# Fitting a minibinder to a helix-turn-helix regulator

This site on a helix-turn-helix transcriptional regulator from Stappiaceae mixes exposed hydrophobic side chains with charged and polar ones. A binder must cover the oily patches without stranding polar groups away from water. Here a 63-residue minibinder approaches it with two helices.

Target sequence: MARPESEPETELGKRLRLLRKTVGGDDVRIFAEKIGIGKASLYNYEKGDREPTSRVLSAYSQVFGANLHWLLTGAGEMFADATAASALKAGYTIKPDVFRAVGRLVTDLNKAEGITLPPDALLDEQSSAYNALIERAENPSDTDELNSLLPWLETRLKRRLSSAKAAPGTGKRPA

Starting binder: MTEEEIREFLKKNIDFFISEVKEQRKEFNPDIDDDEDFTDEDRLRVVLKFIFIFLNFLKKAAQ

Every verdict on binding comes from a prediction, and the structures too are computed, not measured. Each round makes substitutions in the parent, the best design so far.

## Helix 2 and its surroundings

Q: Do I53V and F54P together damage the interface?

A: Yes, predicted binding suffers greatly. In the parent, binder Ile53 rests on target Ile94, Ser127 and Tyr130, and binder Phe54 on target Leu88. The variant cannot be placed reliably. Proline lacks the backbone hydrogen a helix needs and may disrupt helix 2, though the shorter valine could contribute.

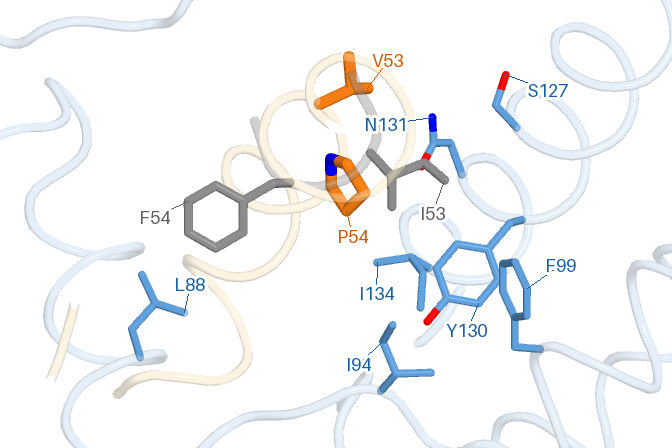
I53V and F54P near target Leu88, Ile94 and Tyr130, with old side chains gray, new ones orange and target residues blue. Each close-up shows one of several predicted models, with close polar atoms joined by dashes; only those that persist from model to model count as bonds in the text.

Q: Does L58F improve recognition of the target?

A: No, modelled recognition worsens. Binder Leu58 touches target Ala84, whereas phenylalanine meets target Thr83 and Ser86. The binder shifts and loses packing against target Thr22 and Ile30, suggesting that the larger ring fits only at a cost elsewhere.

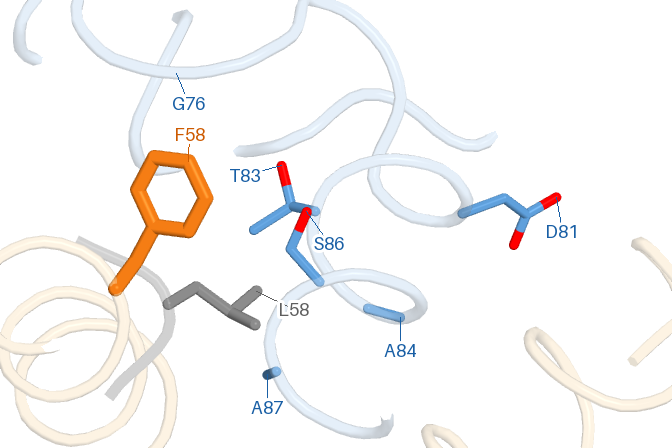
L58F beside target Thr83, Ala84 and Ser86.

Q: Is binding gained or reduced with A62I?

A: Sharply reduced, in the prediction. Binder Ala62 only grazes target Asp81 and Thr83, yet with isoleucine no dependable bound arrangement emerges. A branched side chain might crowd this helix end, but such faint contacts hardly explain the loss.

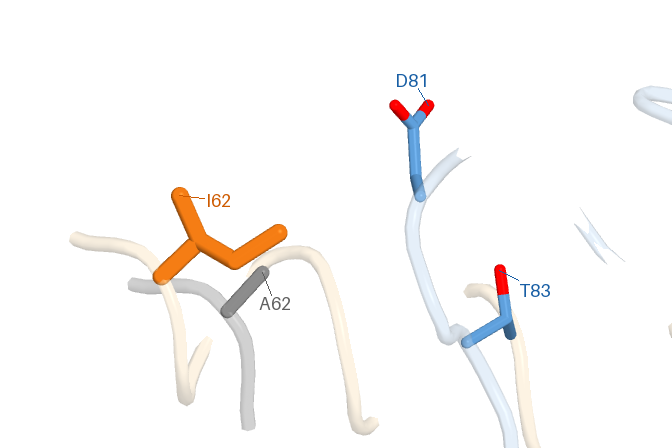
A62I beside target Asp81 and Thr83.

Q: Are R7K and K49I likely to hurt the interaction?

A: Yes, they are expected to hurt it. Binder position 7, on helix 1, lets go of target Lys21 and Thr22. Binder position 49 keeps target Leu123 but loses target Ser127 and a salt bridge to target Asp124. Either substitution could be responsible, and the starting design remains the parent.

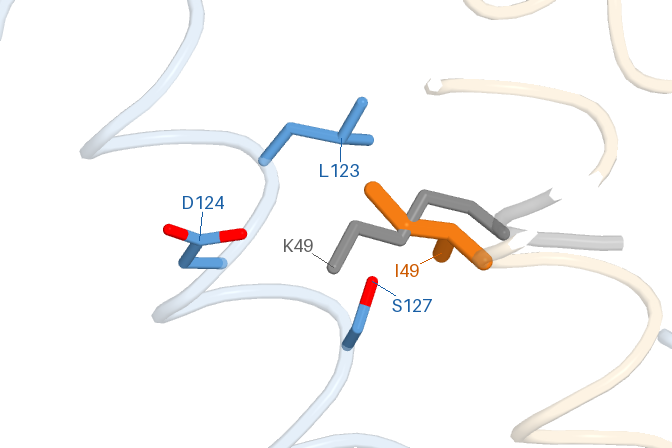
K49I with target Leu123, Asp124 and Ser127.

## The hydrophobic patch around target Ile94 and Phe99

Q: Do F17M and L44A strengthen binding?

A: Yes, computed binding strengthens, and both are carried forward. Binder Met17 covers target Ile94 and Phe99 as phenylalanine does, while binder Ala44 gives up leucine's contacts with target Ile30 and Glu33. The binder repositions, and its Asn13 gains a hydrogen bond to the backbone of target Ile94. A flexible methionine, a smaller alanine or both may allow better seating.

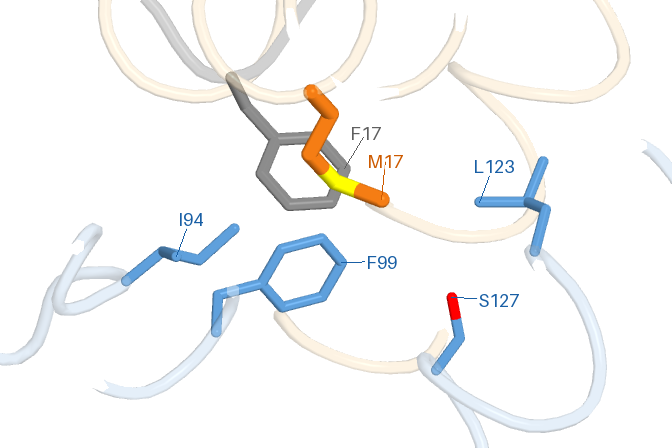
F17M near target Ile94 and Phe99.

Q: Do F54Y and F57G favour or disfavour binding?

A: They strongly disfavour predicted binding. Binder Phe57 lies against target Tyr92, Thr93, Ile94, Ile134 and Pro140, a cluster that glycine scarcely reaches. Binder position 54 moves from target Thr83, Ala84 and Ala87 to target Leu88 and Tyr92. Glycine both removes packing and tends to loosen helices, a plausible cause that this round does not isolate.

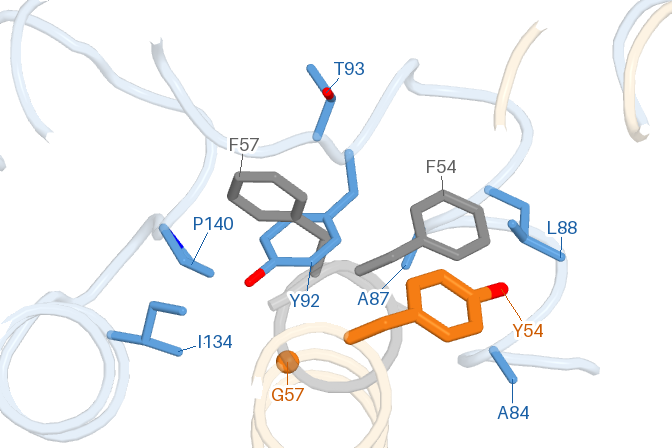
F54Y and F57G among target Leu88, Tyr92, Ile134 and Pro140.

Q: Does E20Y damage the interface?

A: No, it is predicted to benefit binding, and it joins the parent. Binder Glu20 forms a salt bridge with target Arg100. Tyrosine instead spans target Phe99, Arg100 and Gln126, hydrogen bonding to the last, while binder Glu23 takes over the salt bridge. The design seems to gain aromatic packing without sacrificing charge pairing.

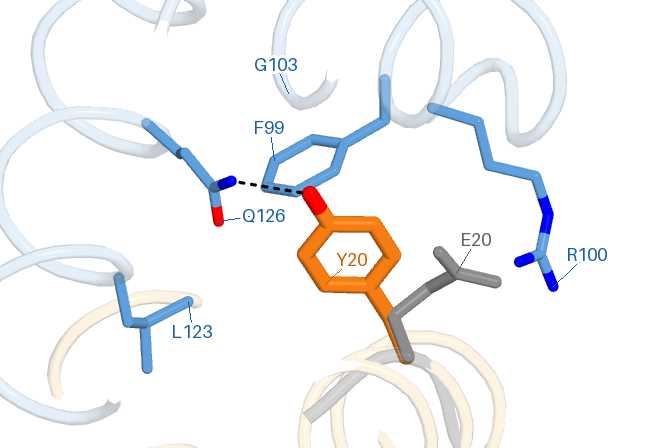
E20Y near target Phe99, Arg100 and Gln126, with the old binder overlaid on the new pose.

## The rim of the interface

Q: Do K60Y and A61W improve recognition?

A: No, modelled recognition becomes much worse. Binder Lys60 hydrogen bonds to the backbone of target Glu135 and Ala137, and tyrosine keeps only the first bond. Binder Ala61 sits against target Tyr92, whereas tryptophan merely brushes target Pro140. The added bulk may drive the accompanying shift, which separates binder Ile53 from target Ile94.

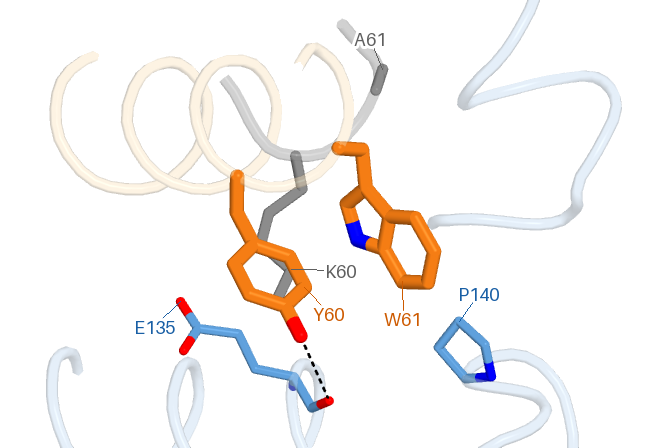
K60Y and A61W near target Glu135 and Pro140, with the old binder overlaid on the new pose.

Q: Is binding gained or reduced with E5R?

A: Neither; predicted binding is about unchanged. Glutamate and arginine at binder position 5 both just skim target Leu88, so the reversed charge probably has little to act on. The parent keeps glutamate.

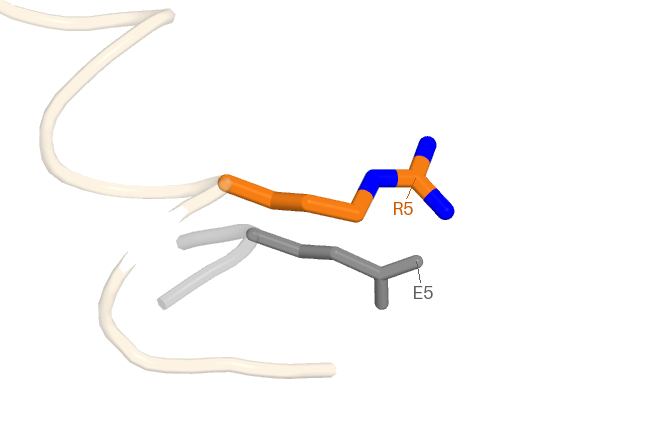
E5R, with no target residue close enough to draw.

Q: Are D40E and K60E likely to hurt the interaction?

A: Yes, they are expected to hurt it badly. Binder position 40 has no lasting target contact in either form. At binder position 60, glutamate loses target Pro140 and the backbone bonds to target Glu135 and Ala137. A carboxylate cannot donate hydrogen bonds to carbonyl oxygens, which may explain the loss, although K60E is not tested alone.

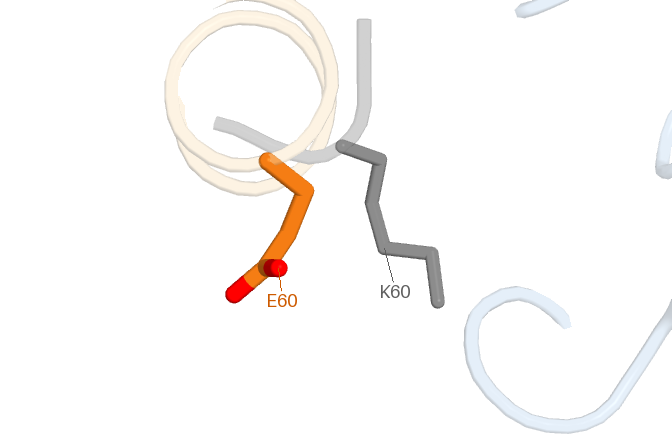
K60E, with the old binder overlaid on the new pose and no target residue near enough to draw.

## The aromatic contacts and their neighbours

Q: Do F16M and F57W strengthen binding?

A: No, computed binding gets far weaker. Binder Met16 retains target Ile94, Pro96 and Phe99 but loses target Arg100. Binder Trp57 retains most of phenylalanine's partners but loses target Pro140, and the binder shifts. Shape may matter at either position, though these modest contact changes do not fully account for the drop.

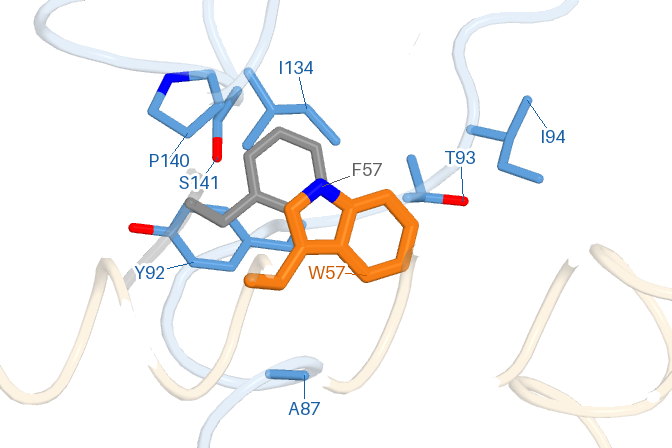
F57W among target Tyr92, Ile94, Ile134 and Pro140.

Q: Do Y20E and K60N favour or disfavour binding?

A: They heavily disfavour it in the model. Binder Glu20 reclaims the salt bridge to target Arg100 from binder Glu23 but abandons target Phe99 and Gln126. Binder Asn60, shorter than lysine, bonds to the target backbone at Ile134 instead of Glu135 and Ala137. Undoing the earlier gain probably contributes, and lost reach may add to it.

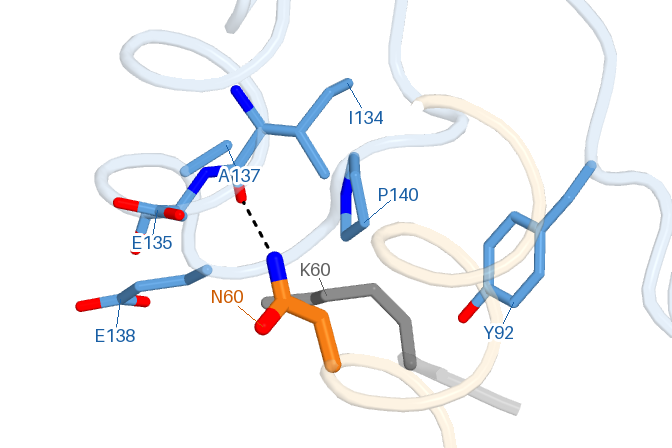
K60N near target Ile134, Glu135 and Ala137.

Q: Do Y20T and R43H damage the interface?

A: Yes, predicted binding suffers. Binder Thr20 still touches target Phe99 but no longer reaches target Arg100 or Gln126. Neither side chain at binder position 43 engages the target consistently, so the missing ring is the likelier, though unproven, explanation.

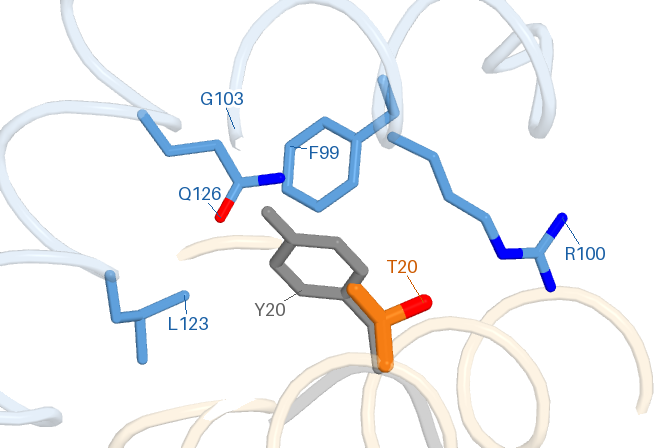
Y20T near target Phe99, Arg100 and Gln126.

## Along the target helix from Leu123 to Glu135

Q: Does N56A improve recognition?

A: No; modelled recognition is essentially unaffected, and the parent stands. Binder Asn56 hydrogen bonds to target Asn131 and Glu135, while alanine simply rests on target Asn131 and Ile134. Those bonds may be worth little more than the bonds to water they replace.

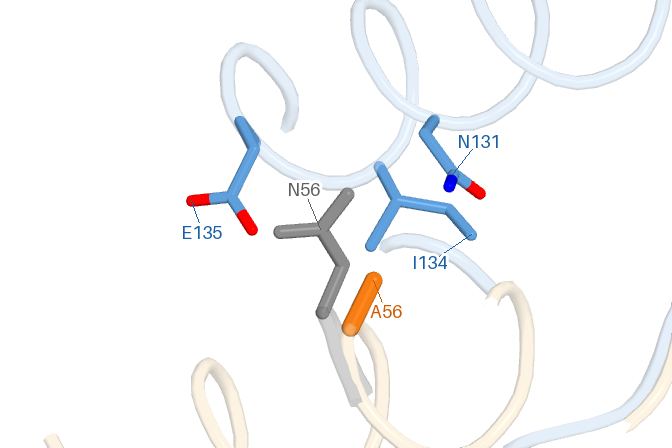
N56A beside target Asn131, Ile134 and Glu135.

Q: Is binding gained or reduced with K49A and N56Q?

A: Gained, by prediction, and both enter the parent. Binder Ala49 keeps target Leu123 without the salt bridge to target Asp124. Binder Gln56 leans on target Asn131 and Ile134 without asparagine's hydrogen bonds. The binder resettles, bringing its Phe52 onto target Ser127 and Ser128 and its Gln24 onto target Leu122.

This new packing may outweigh the lost polar bonds, though neither substitution is isolated. The result also cautions against blaming the earlier K49I round solely on a broken salt bridge.

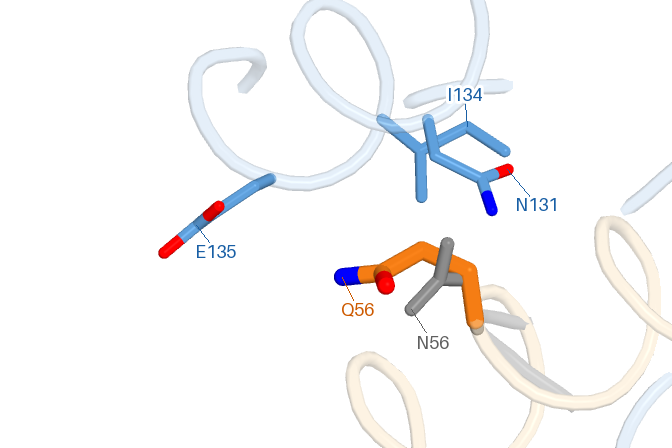
N56Q beside target Asn131, Ile134 and Glu135.

## Along binder helix 1

Q: Is E5A likely to hurt the interaction?

A: No, the interaction is expected to stay about the same. Binder Glu5 has no persistent partner in this parent, and alanine only grazes target Leu88. As with arginine, the position appears tolerant. The substitution is not kept.

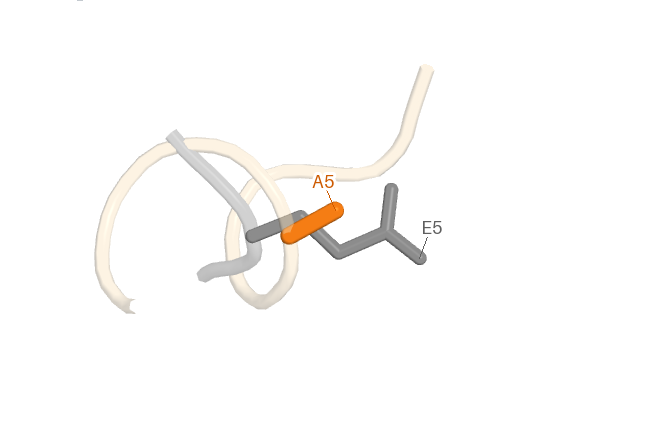
E5A, with no target residue close enough to draw.

Q: Does Y20F strengthen binding?

A: No, computed binding stays about level, and tyrosine remains. Binder Phe20 covers target Phe99, Arg100 and Gln126 without the hydroxyl's hydrogen bond. Binder Gln24 now bonds to target Gln126, while binder Arg25 and Phe28 lose packing around target Pro118 and Pro119. The ring seems to matter more than the hydroxyl, although the replacement bond may compensate.

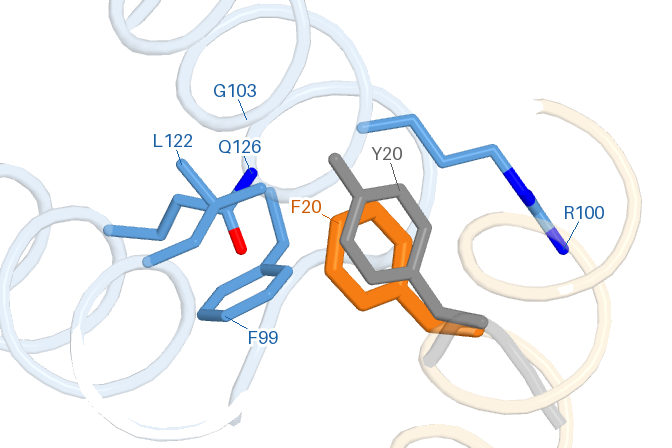
Y20F near target Phe99, Arg100 and Gln126.

## The whole interface

The best design carries F17M, E20Y, L44A, K49A and N56Q. It is predicted to bind far better than the start, through a confidently modelled interface.

Final binder: MTEEEIREFLKKNIDFMISYVKEQRKEFNPDIDDDEDFTDEDRARVVLAFIFIFLQFLKKAAQ

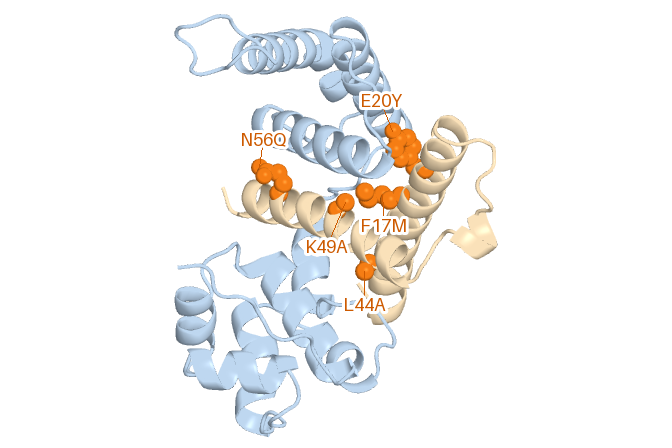
The final complex, with the target pale blue, the binder pale orange and side chains that differ from the start as orange spheres.

The predictions favour a hydrophobic core around target Ile94 and Phe99, supplied by binder Phe16, Met17, Phe50, Ile53 and Phe57. Beside it, binder Asn13 bonds to the target backbone, and binder Arg45 pairs with target Asp120 further along, though neither is varied. The clearest preference is for an aromatic ring, tyrosine or phenylalanine, at binder position 20, spanning target Phe99, Arg100 and Gln126. Binder position 60 appears to suit lysine, a long, positive donor that reaches the backbone of target Glu135 and Ala137, although every replacement comes with a second substitution.

Alanine at binder position 49 with glutamine at 56 is favoured as a pair, and position 5 accepts varied charge. The predictions argue against extra bulk at binder positions 58 and 62. From paired substitutions, they also discourage proline at 54, glycine or tryptophan at 57, and large aromatics at 60 and 61.